Mutating a nanobody against a bacterial 4-fold beta flower protein

The most distinctive residue of this site was the phenylalanine at the very end of the target chain, which all three CDRs of the starting nanobody touched. The target was a bacterial 4-fold beta flower domain-containing protein, or possibly one domain of it, and the binder was a 119-residue VHH. Every structure here was predicted and every binding outcome inferred from those predictions, with nothing measured.

Target sequence: MSQDFYDRSGTPIAYTEDGVHVFTFSGQPVGYFHDESLYSYVGKHLGRIANGLIRDNRGQVVFFSSDAVGGPMKPMRQLTPLKGLKRLMPLKSMRQLPPMRPMLANSWSQLSGQQLFF

Starting nanobody: EVQLLESGGGEVQPGGSLRLSCAASGFAIYGYLMSWYRQAPGKQREWVSHIFVSGDTAYAESVKGRFTISRDNAKNTLYLQMSSLRAEDTAVYYCARLDLNQYGITYVWGQGTLVTVKP

This is the structural model for those sequences.
Amino acid sequence: MSQDFYDRSGTPIAYTEDGVHVFTFSGQPVGYFHDESLYSYVGKHLGRIANGLIRDNRGQVVFFSSDAVGGPMKPMRQLTPLKGLKRLMPLKSMRQLPPMRPMLANSWSQLSGQQLFF
Amino acid sequence: EVQLLESGGGEVQPGGSLRLSCAASGFAIYGYLMSWYRQAPGKQREWVSHIFVSGDTAYAESVKGRFTISRDNAKNTLYLQMSSLRAEDTAVYYCARLDLNQYGITYVWGQGTLVTVKP
Repeated sequence: MSQDFYDRSGTPIAYTEDGVHVFTFSGQPVGYFHDESLYSYVGKHLGRIANGLIRDNRGQVVFFSSDAVGGPMKPMRQLTPLKGLKRLMPLKSMRQLPPMRPMLANSWSQLSGQQLFF
Repeated sequence: EVQLLESGGGEVQPGGSLRLSCAASGFAIYGYLMSWYRQAPGKQREWVSHIFVSGDTAYAESVKGRFTISRDNAKNTLYLQMSSLRAEDTAVYYCARLDLNQYGITYVWGQGTLVTVKP
């Protein structure tokens, strides 16, 4: 499933085309989904996706897609950049065990989109 | 002006220890992914370690158990504690801040500090 991910300011930060691998718009790999969970390539559990929303590990929303349902009031989405050539994905390190599922919040995370991935 | 200034490099015997420092100015390090990279003569720059905004850390396999990344947010300084040093650790070590925006990942680099492990 192809999705573009926008932060709380409506800025497009990342996307997926296969529903698994997440890239920057310049084509740099930044993470991947396993089940509903989002991971970095070093195996850090970053959060979860549901209903077009990516939430951090406290259940607060960091990103939304165009088809998002629920969550906080969303800003107007800025125009997405042209997608650059995808770079080679690194090897996936051993994943952290997913933390306990949080209560899902209707609020924006204190994490920026950059801070979720980094 | 955003700047990173590494220090603490030098010559050391195999099995020895060094602590590298990276003083940051123009931004608060606790808000960013901060990293160490290194470049040995004639080789490409390689990743050593990350400290995430959350405080979680990650290490390249070649340095796990020997190197420790840390930060002092009050001093706005990143550290790399290196122990059990080996000849293959000889390199220029670089501090980096990684940024992510709508155009991708960009880096702010320091000037580097040389670590030489005598054979």

Numbering runs sequentially along each chain and follows no antibody convention. In the starting model, that phenylalanine, target Phe118, lay against binder Leu33, Phe52, Leu98, Leu100 and Ile105. CDR2 also covered target Val42 and Lys44, with binder Asp56 forming a salt bridge to the lysine. Binder Gly31 and Leu100 made backbone hydrogen bonds to target Gln115 and Gln114, respectively. This design was the first lead, and each round was built on and compared with the current lead.

In round 1, with Val53→Trp in place in CDR2, the binder was predicted to bind better. Valine had rested against target Gln115 and shared a main-chain hydrogen bond with Phe118. Tryptophan kept both, added packing against target Leu111 and Phe118, and hydrogen bonded to the Gln115 backbone. Next door, binder Ser54 gained a hydrogen bond to target Lys44. The broad indole probably covered surface that valine was too short to reach. This variant became the current lead.

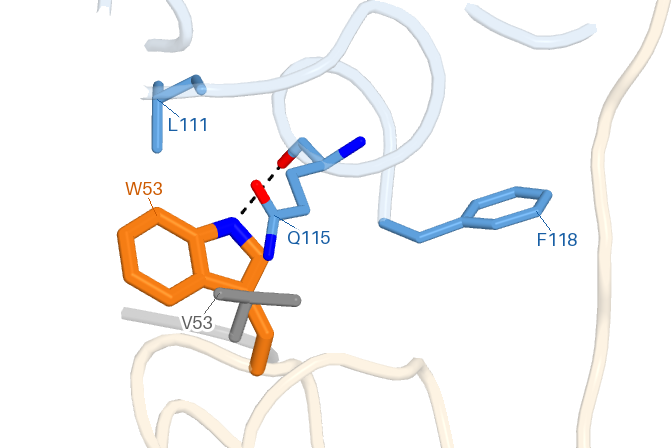
Val53→Trp beside target Leu111, Gln115 and Phe118, with the old side chain in gray, the new one in orange and target residues in blue. Throughout, dashed lines are the polar contacts of just the one model drawn; only those that persist from model to model count as bonds in the text.

The Tyr103→Gln form, in round 2, was modelled as gripping the target about as tightly as the current lead. In the lead's model this CDR3 tyrosine only grazed target Ser26. Glutamine made a backbone hydrogen bond to that serine, while binder Gln102 lost contact with target Pro81. A backbone bond requires no particular side chain, which may explain why the swap mattered little. It was not kept.

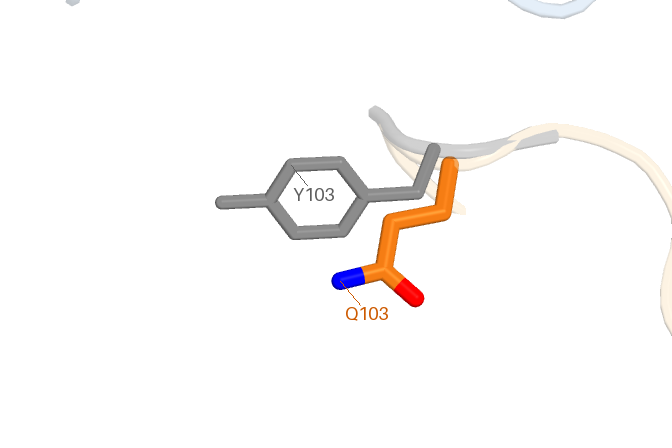
Tyr103→Gln, with no target residue near enough to be drawn.

Round 3 set Ala58→Ile/Tyr103→Val against the current lead, and its predicted binding was judged roughly equivalent. Isoleucine turned a marginal contact with target Val42 into proper packing, valine stayed as peripheral to target Ser26 as tyrosine had been, and binder Gln102 again lost target Pro81. The extra hydrophobic contact brought no net benefit in this pairing, and neither mutation went forward.

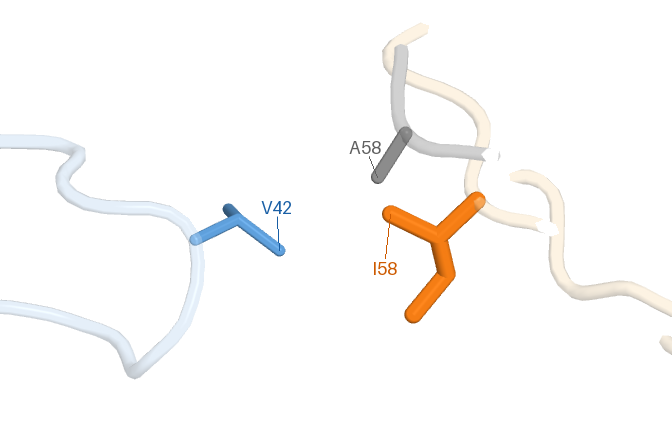
Ala58→Ile beside target Val42.

When Tyr103→Phe was introduced in round 4, the computed verdict was essentially no change. This removed only the hydroxyl, and either ring merely brushed target Ser26, so the hydroxyl appeared to contribute little. The lead kept its tyrosine.

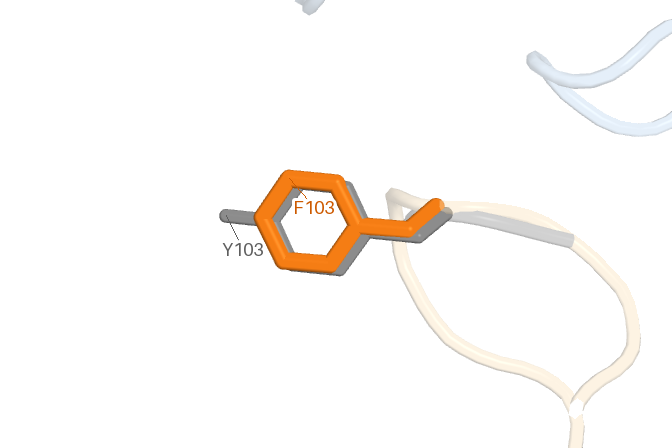
Tyr103→Phe, with no target residue within drawing distance.

Following Leu33→Ile in round 5, the binder was expected to bind far less tightly. This CDR1 leucine had lain against target Phe118, and the variant could not be placed on the target with confidence, leaving no new contacts to inspect. Isoleucine has the same atoms as leucine but branches at the beta carbon, so one possibility is that bulk near the backbone fitted poorly among the residues around Phe118. The mutation was dropped.

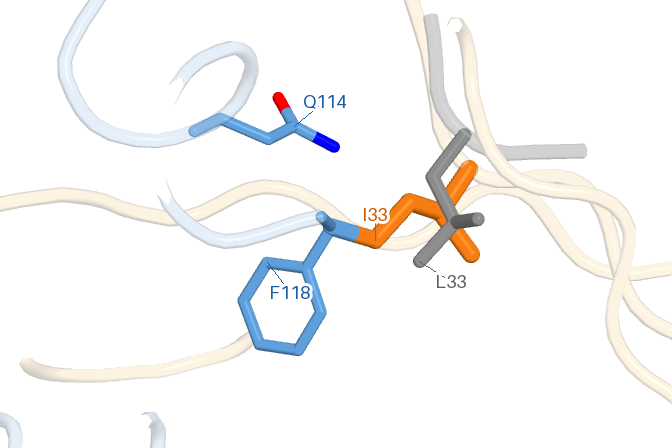
Leu33→Ile with target Gln114 and Phe118.

Round 6 assessed Gly31→Thr/Asn101→Ala, which was predicted to bind much less strongly than the current lead. Gly31 had hydrogen bonded through its backbone to target Gln115, whereas Asn101 had scarcely reached target Ile13. No reliable complex emerged for the variant. Glycine allows backbone angles and close approaches that threonine does not, making it the likelier suspect, but the two mutations were not separated. Both were left behind.

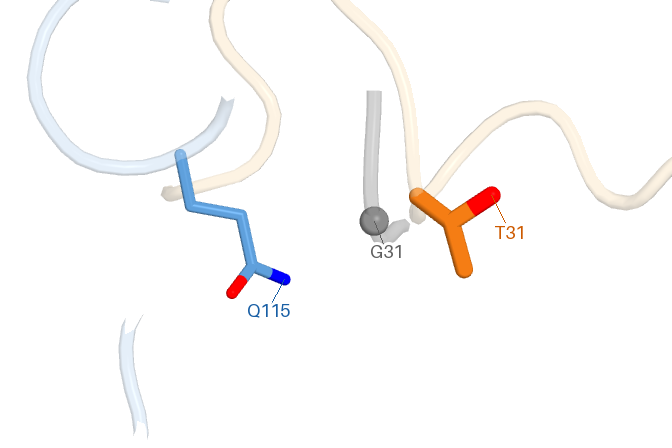
Gly31→Thr beside target Gln115.

With Trp53→Ile in place in round 7, modelled binding was worse. Isoleucine retained packing with target Gln115 and Phe118 and the main-chain bond to Phe118, but lost Leu111 and the bond to the Gln115 backbone. Binder Gln102 also lost target Pro81. New contacts from binder Gly31, Trp47 and Phe52, to target Gln114, Val42 and Lys44 respectively, did not make up the difference. Hydrophobicity without the indole's reach seemed insufficient, and Trp53 stayed.

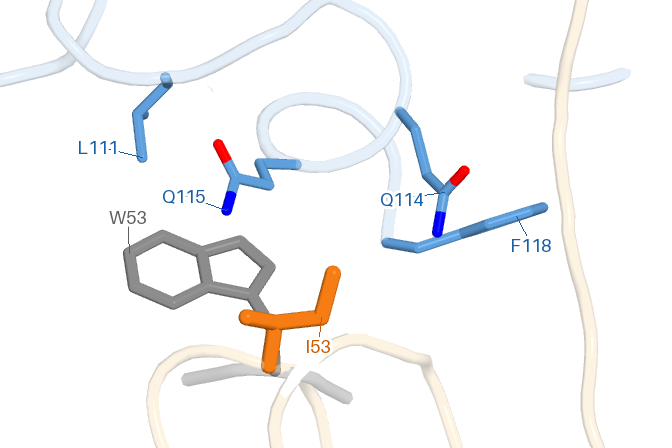
Trp53→Ile among target Leu111, Gln114, Gln115 and Phe118.

The Leu100→Val form of round 8 was predicted to hold the target far less tightly. This CDR3 leucine had nestled among target Ile13, Thr24, Gln114, Phe117 and Phe118, with its backbone bonded to Gln114. The valine variant gave no trustworthy binding geometry. Being shorter and beta-branched, valine probably could not fill that largely hydrophobic pocket. The lead retained Leu100.

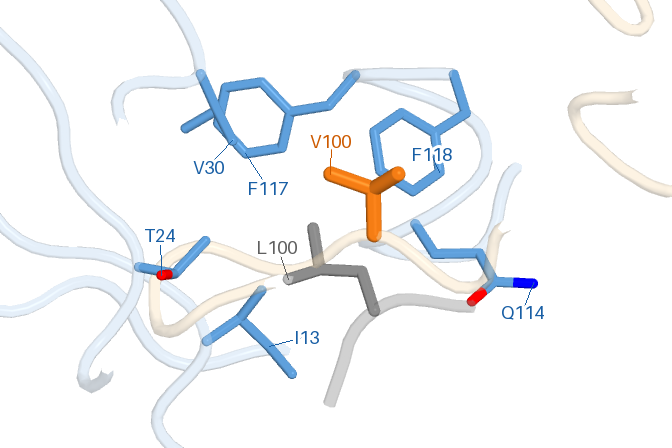
Leu100→Val, laid onto the earlier design's pose, with target Ile13, Thr24, Val30, Gln114, Phe117 and Phe118.

Round 9 compared Tyr103→Thr with the current lead, and its computed binding came out about equal. Threonine made a backbone hydrogen bond to target Ser26, which tyrosine had only skimmed. Binder Trp47 and Ile105 picked up target Val42 and Val30, while binder Trp53, Leu100 and Gln102 lost packing with target Phe118, Thr24 and Pro12, respectively. Aromatic, polar and branched side chains had now all been tolerated at 103, suggesting that it carried little of the interface. The lead was unchanged.

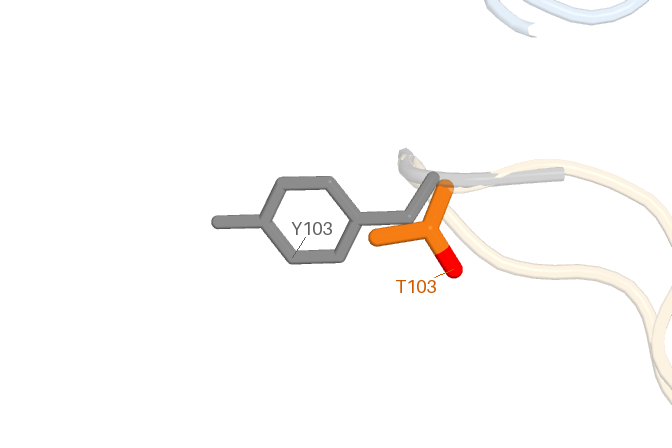
Tyr103→Thr, with no target residue close enough to appear.

When Leu33→Ala/Leu98→Ile was introduced in round 10, the predicted verdict was a large improvement. Alanine still touched target Phe118, and Ile98 packed against it where Leu98, in the lead's model, had made only glancing contact with Phe118 and Gln114. Binder His50 also reached Phe118, Phe52 gained target Lys44, and Ile105 gained target Val30. In exchange, binder Trp53 lost its Phe118 packing and its bond to the Gln115 backbone, and Ser54 lost its bond to Lys44.

A smaller residue at 33 may have let its neighbours close around the target's ring, which would fit the poor showing of isoleucine there. Neither mutation was tried alone, however, so the credit belonged to the pair. Both entered the current lead.

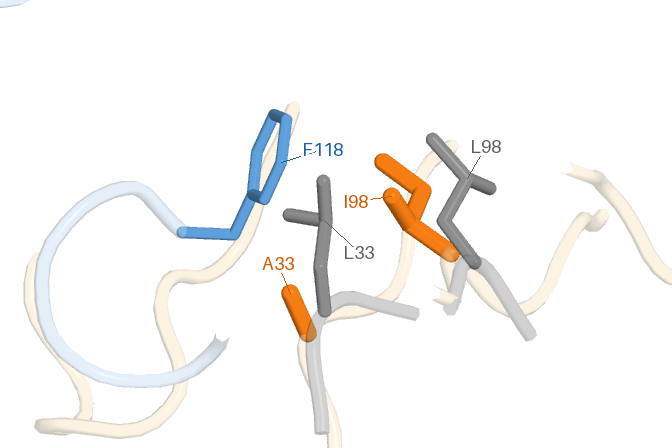
Leu33→Ala/Leu98→Ile around target Phe118.

Following Ser54→Asp in round 11, the binder was expected to bind more tightly. Serine by now had only a faint contact with target Lys44, and aspartate formed a salt bridge to it. Binder Trp53 also recovered its hydrogen bond to the target's Gln115 backbone. A lysine's ammonium group can engage more than one carboxylate, so Asp54 plausibly complemented the nearby binder Asp56. The mutation was carried forward.

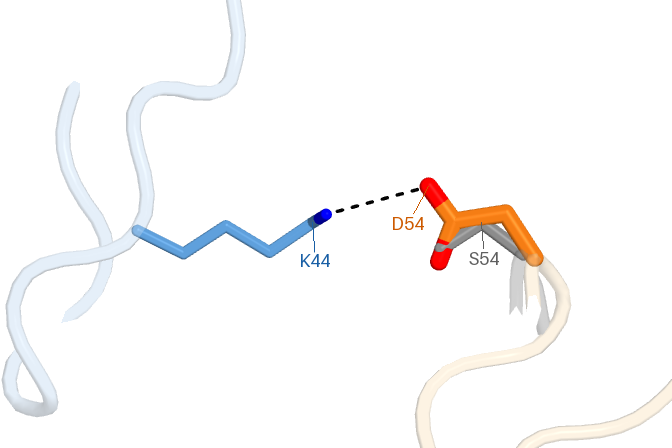
Ser54→Asp beside target Lys44.

Round 12 assessed Phe52→Asp, which in the prediction bound less strongly than the current lead. The phenyl ring had spanned target Val42, Lys44 and Phe118, and aspartate kept only Phe118. Binder Asp56, Ala58 and Ile98 also lost their packing against those target residues, in that order. Despite the neighbouring positive charge, this position seemed to need a nonpolar surface, which can lie along a lysine's hydrocarbon stem. Phe52 remained.

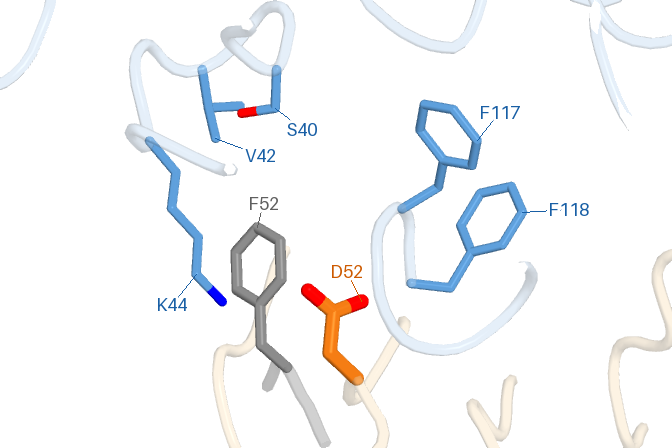
Phe52→Asp with target Ser40, Val42, Lys44, Phe117 and Phe118.

With Asn101→Asp in place in round 13, predicted binding was about the same. Both side chains sat at the fringe of target Ile13. They are similar in shape, and the added charge apparently found little to attract or repel. The lead kept Asn101.

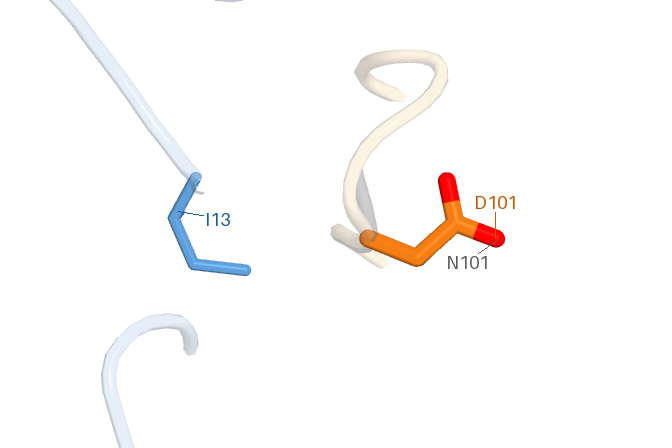
Asn101→Asp beside target Ile13.

The Phe52→Tyr/Trp53→Val form, in round 14, was modelled with a far weaker grip. Tyrosine held on to target Lys44 and Phe118 but lost Val42. Valine touched only target Gln115, giving up tryptophan's packing with Leu111 and Phe118 and its hydrogen bonds to the Gln115 and Phe118 backbones. Contacts were lost at both positions, so this round alone could not apportion the blame. Neither mutation was kept.

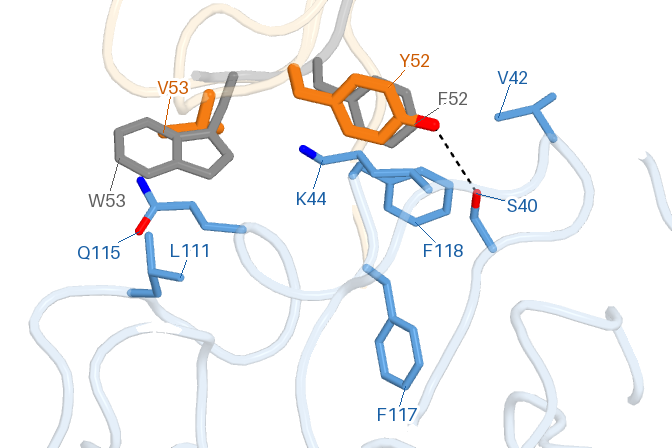
Phe52→Tyr/Trp53→Val with target Ser40, Val42, Lys44, Leu111, Gln115, Phe117 and Phe118.

Round 15 weighed Phe52→Tyr alone against the current lead, and its computed binding was judged worse. Tyrosine gained a hydrogen bond to target Ser40 and kept Lys44 and Phe118, but again lost Val42. Accommodating the hydroxyl may have shifted the ring off that valine, a contact aspartate had also forfeited. The setback was smaller than in round 14, implying that Val53 had added a cost of its own. The lead stood.

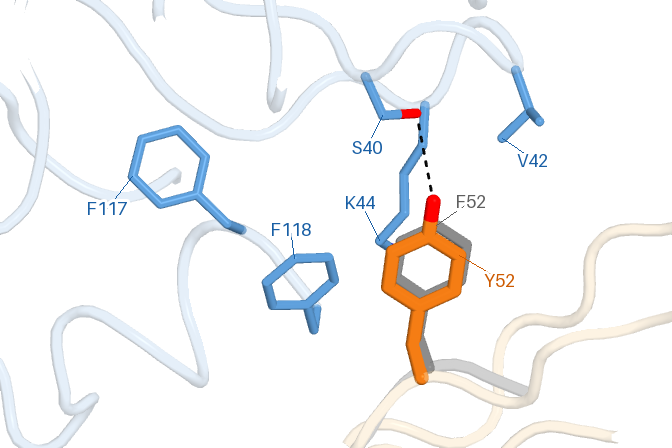
Phe52→Tyr among target Ser40, Val42, Lys44, Phe117 and Phe118.

Following Trp53→Ile in round 16, now alongside Ala33, Asp54 and Ile98, the binder was expected to bind much less tightly. Isoleucine kept the contact with target Gln115 and the main-chain bond to Phe118, but lost the bond to the Gln115 backbone and packing with both Leu111 and Phe118. In round 7 it had retained Phe118 packing and contacts had formed elsewhere, which may be why the same mutation cost more here. It was not adopted.

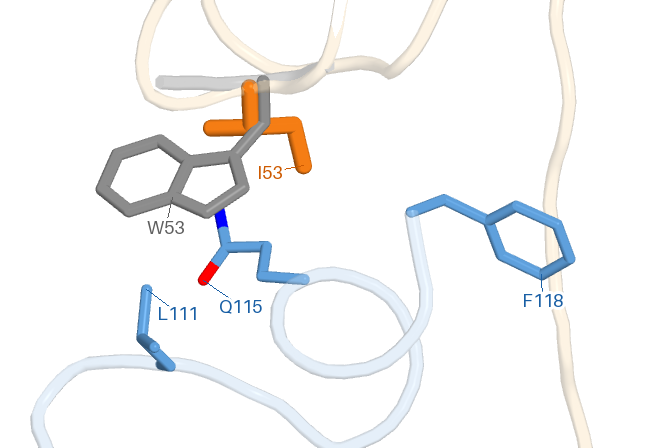
Trp53→Ile beside target Leu111, Gln115 and Phe118.

The best design overall was the round 11 variant, carrying Leu33→Ala/Val53→Trp/Ser54→Asp/Leu98→Ile. Its predicted binding ranked far above that of the start, and its interface was modelled with confidence.

Final nanobody: EVQLLESGGGEVQPGGSLRLSCAASGFAIYGYAMSWYRQAPGKQREWVSHIFWDGDTAYAESVKGRFTISRDNAKNTLYLQMSSLRAEDTAVYYCARIDLNQYGITYVWGQGTLVTVKP

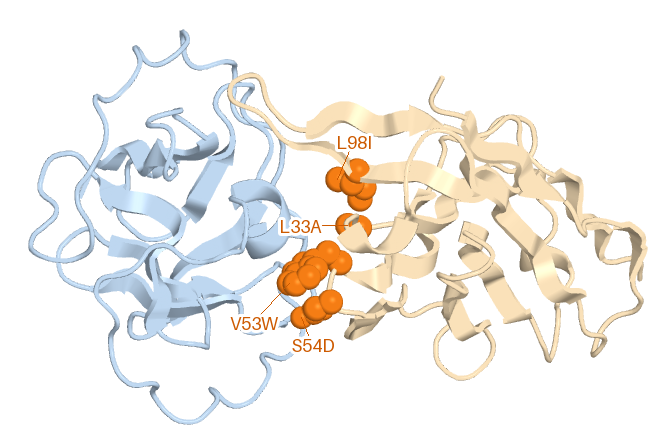
The whole final complex, with the target in pale blue, the binder in pale orange and the side chains that differ from the start as orange spheres.

Taken together, the predictions favored a closely fitted, mostly nonpolar enclosure for target Phe118, with a small Ala33 paired with Ile98 and joined by binder His50, Phe52, Trp53, Leu100 and Ile105. They preferred a plain phenyl ring at binder position 52 to cover target Val42, a large indole at 53 to reach target Leu111 and Gln115, and leucine at 100 for the pocket by target Ile13 and Thr24. An acidic residue at 54, alongside Asp56, suited target Lys44. Keeping binder Gly31 looked prudent, though the evidence came from a double mutant.

The changes they disfavored on the binder were isoleucine at 33, aspartate or tyrosine at 52, smaller aliphatic residues at 53 and valine at 100. Position 103 accepted every replacement tried, as 101 did aspartate and 58 did isoleucine within a pair, but none of these improved predicted binding.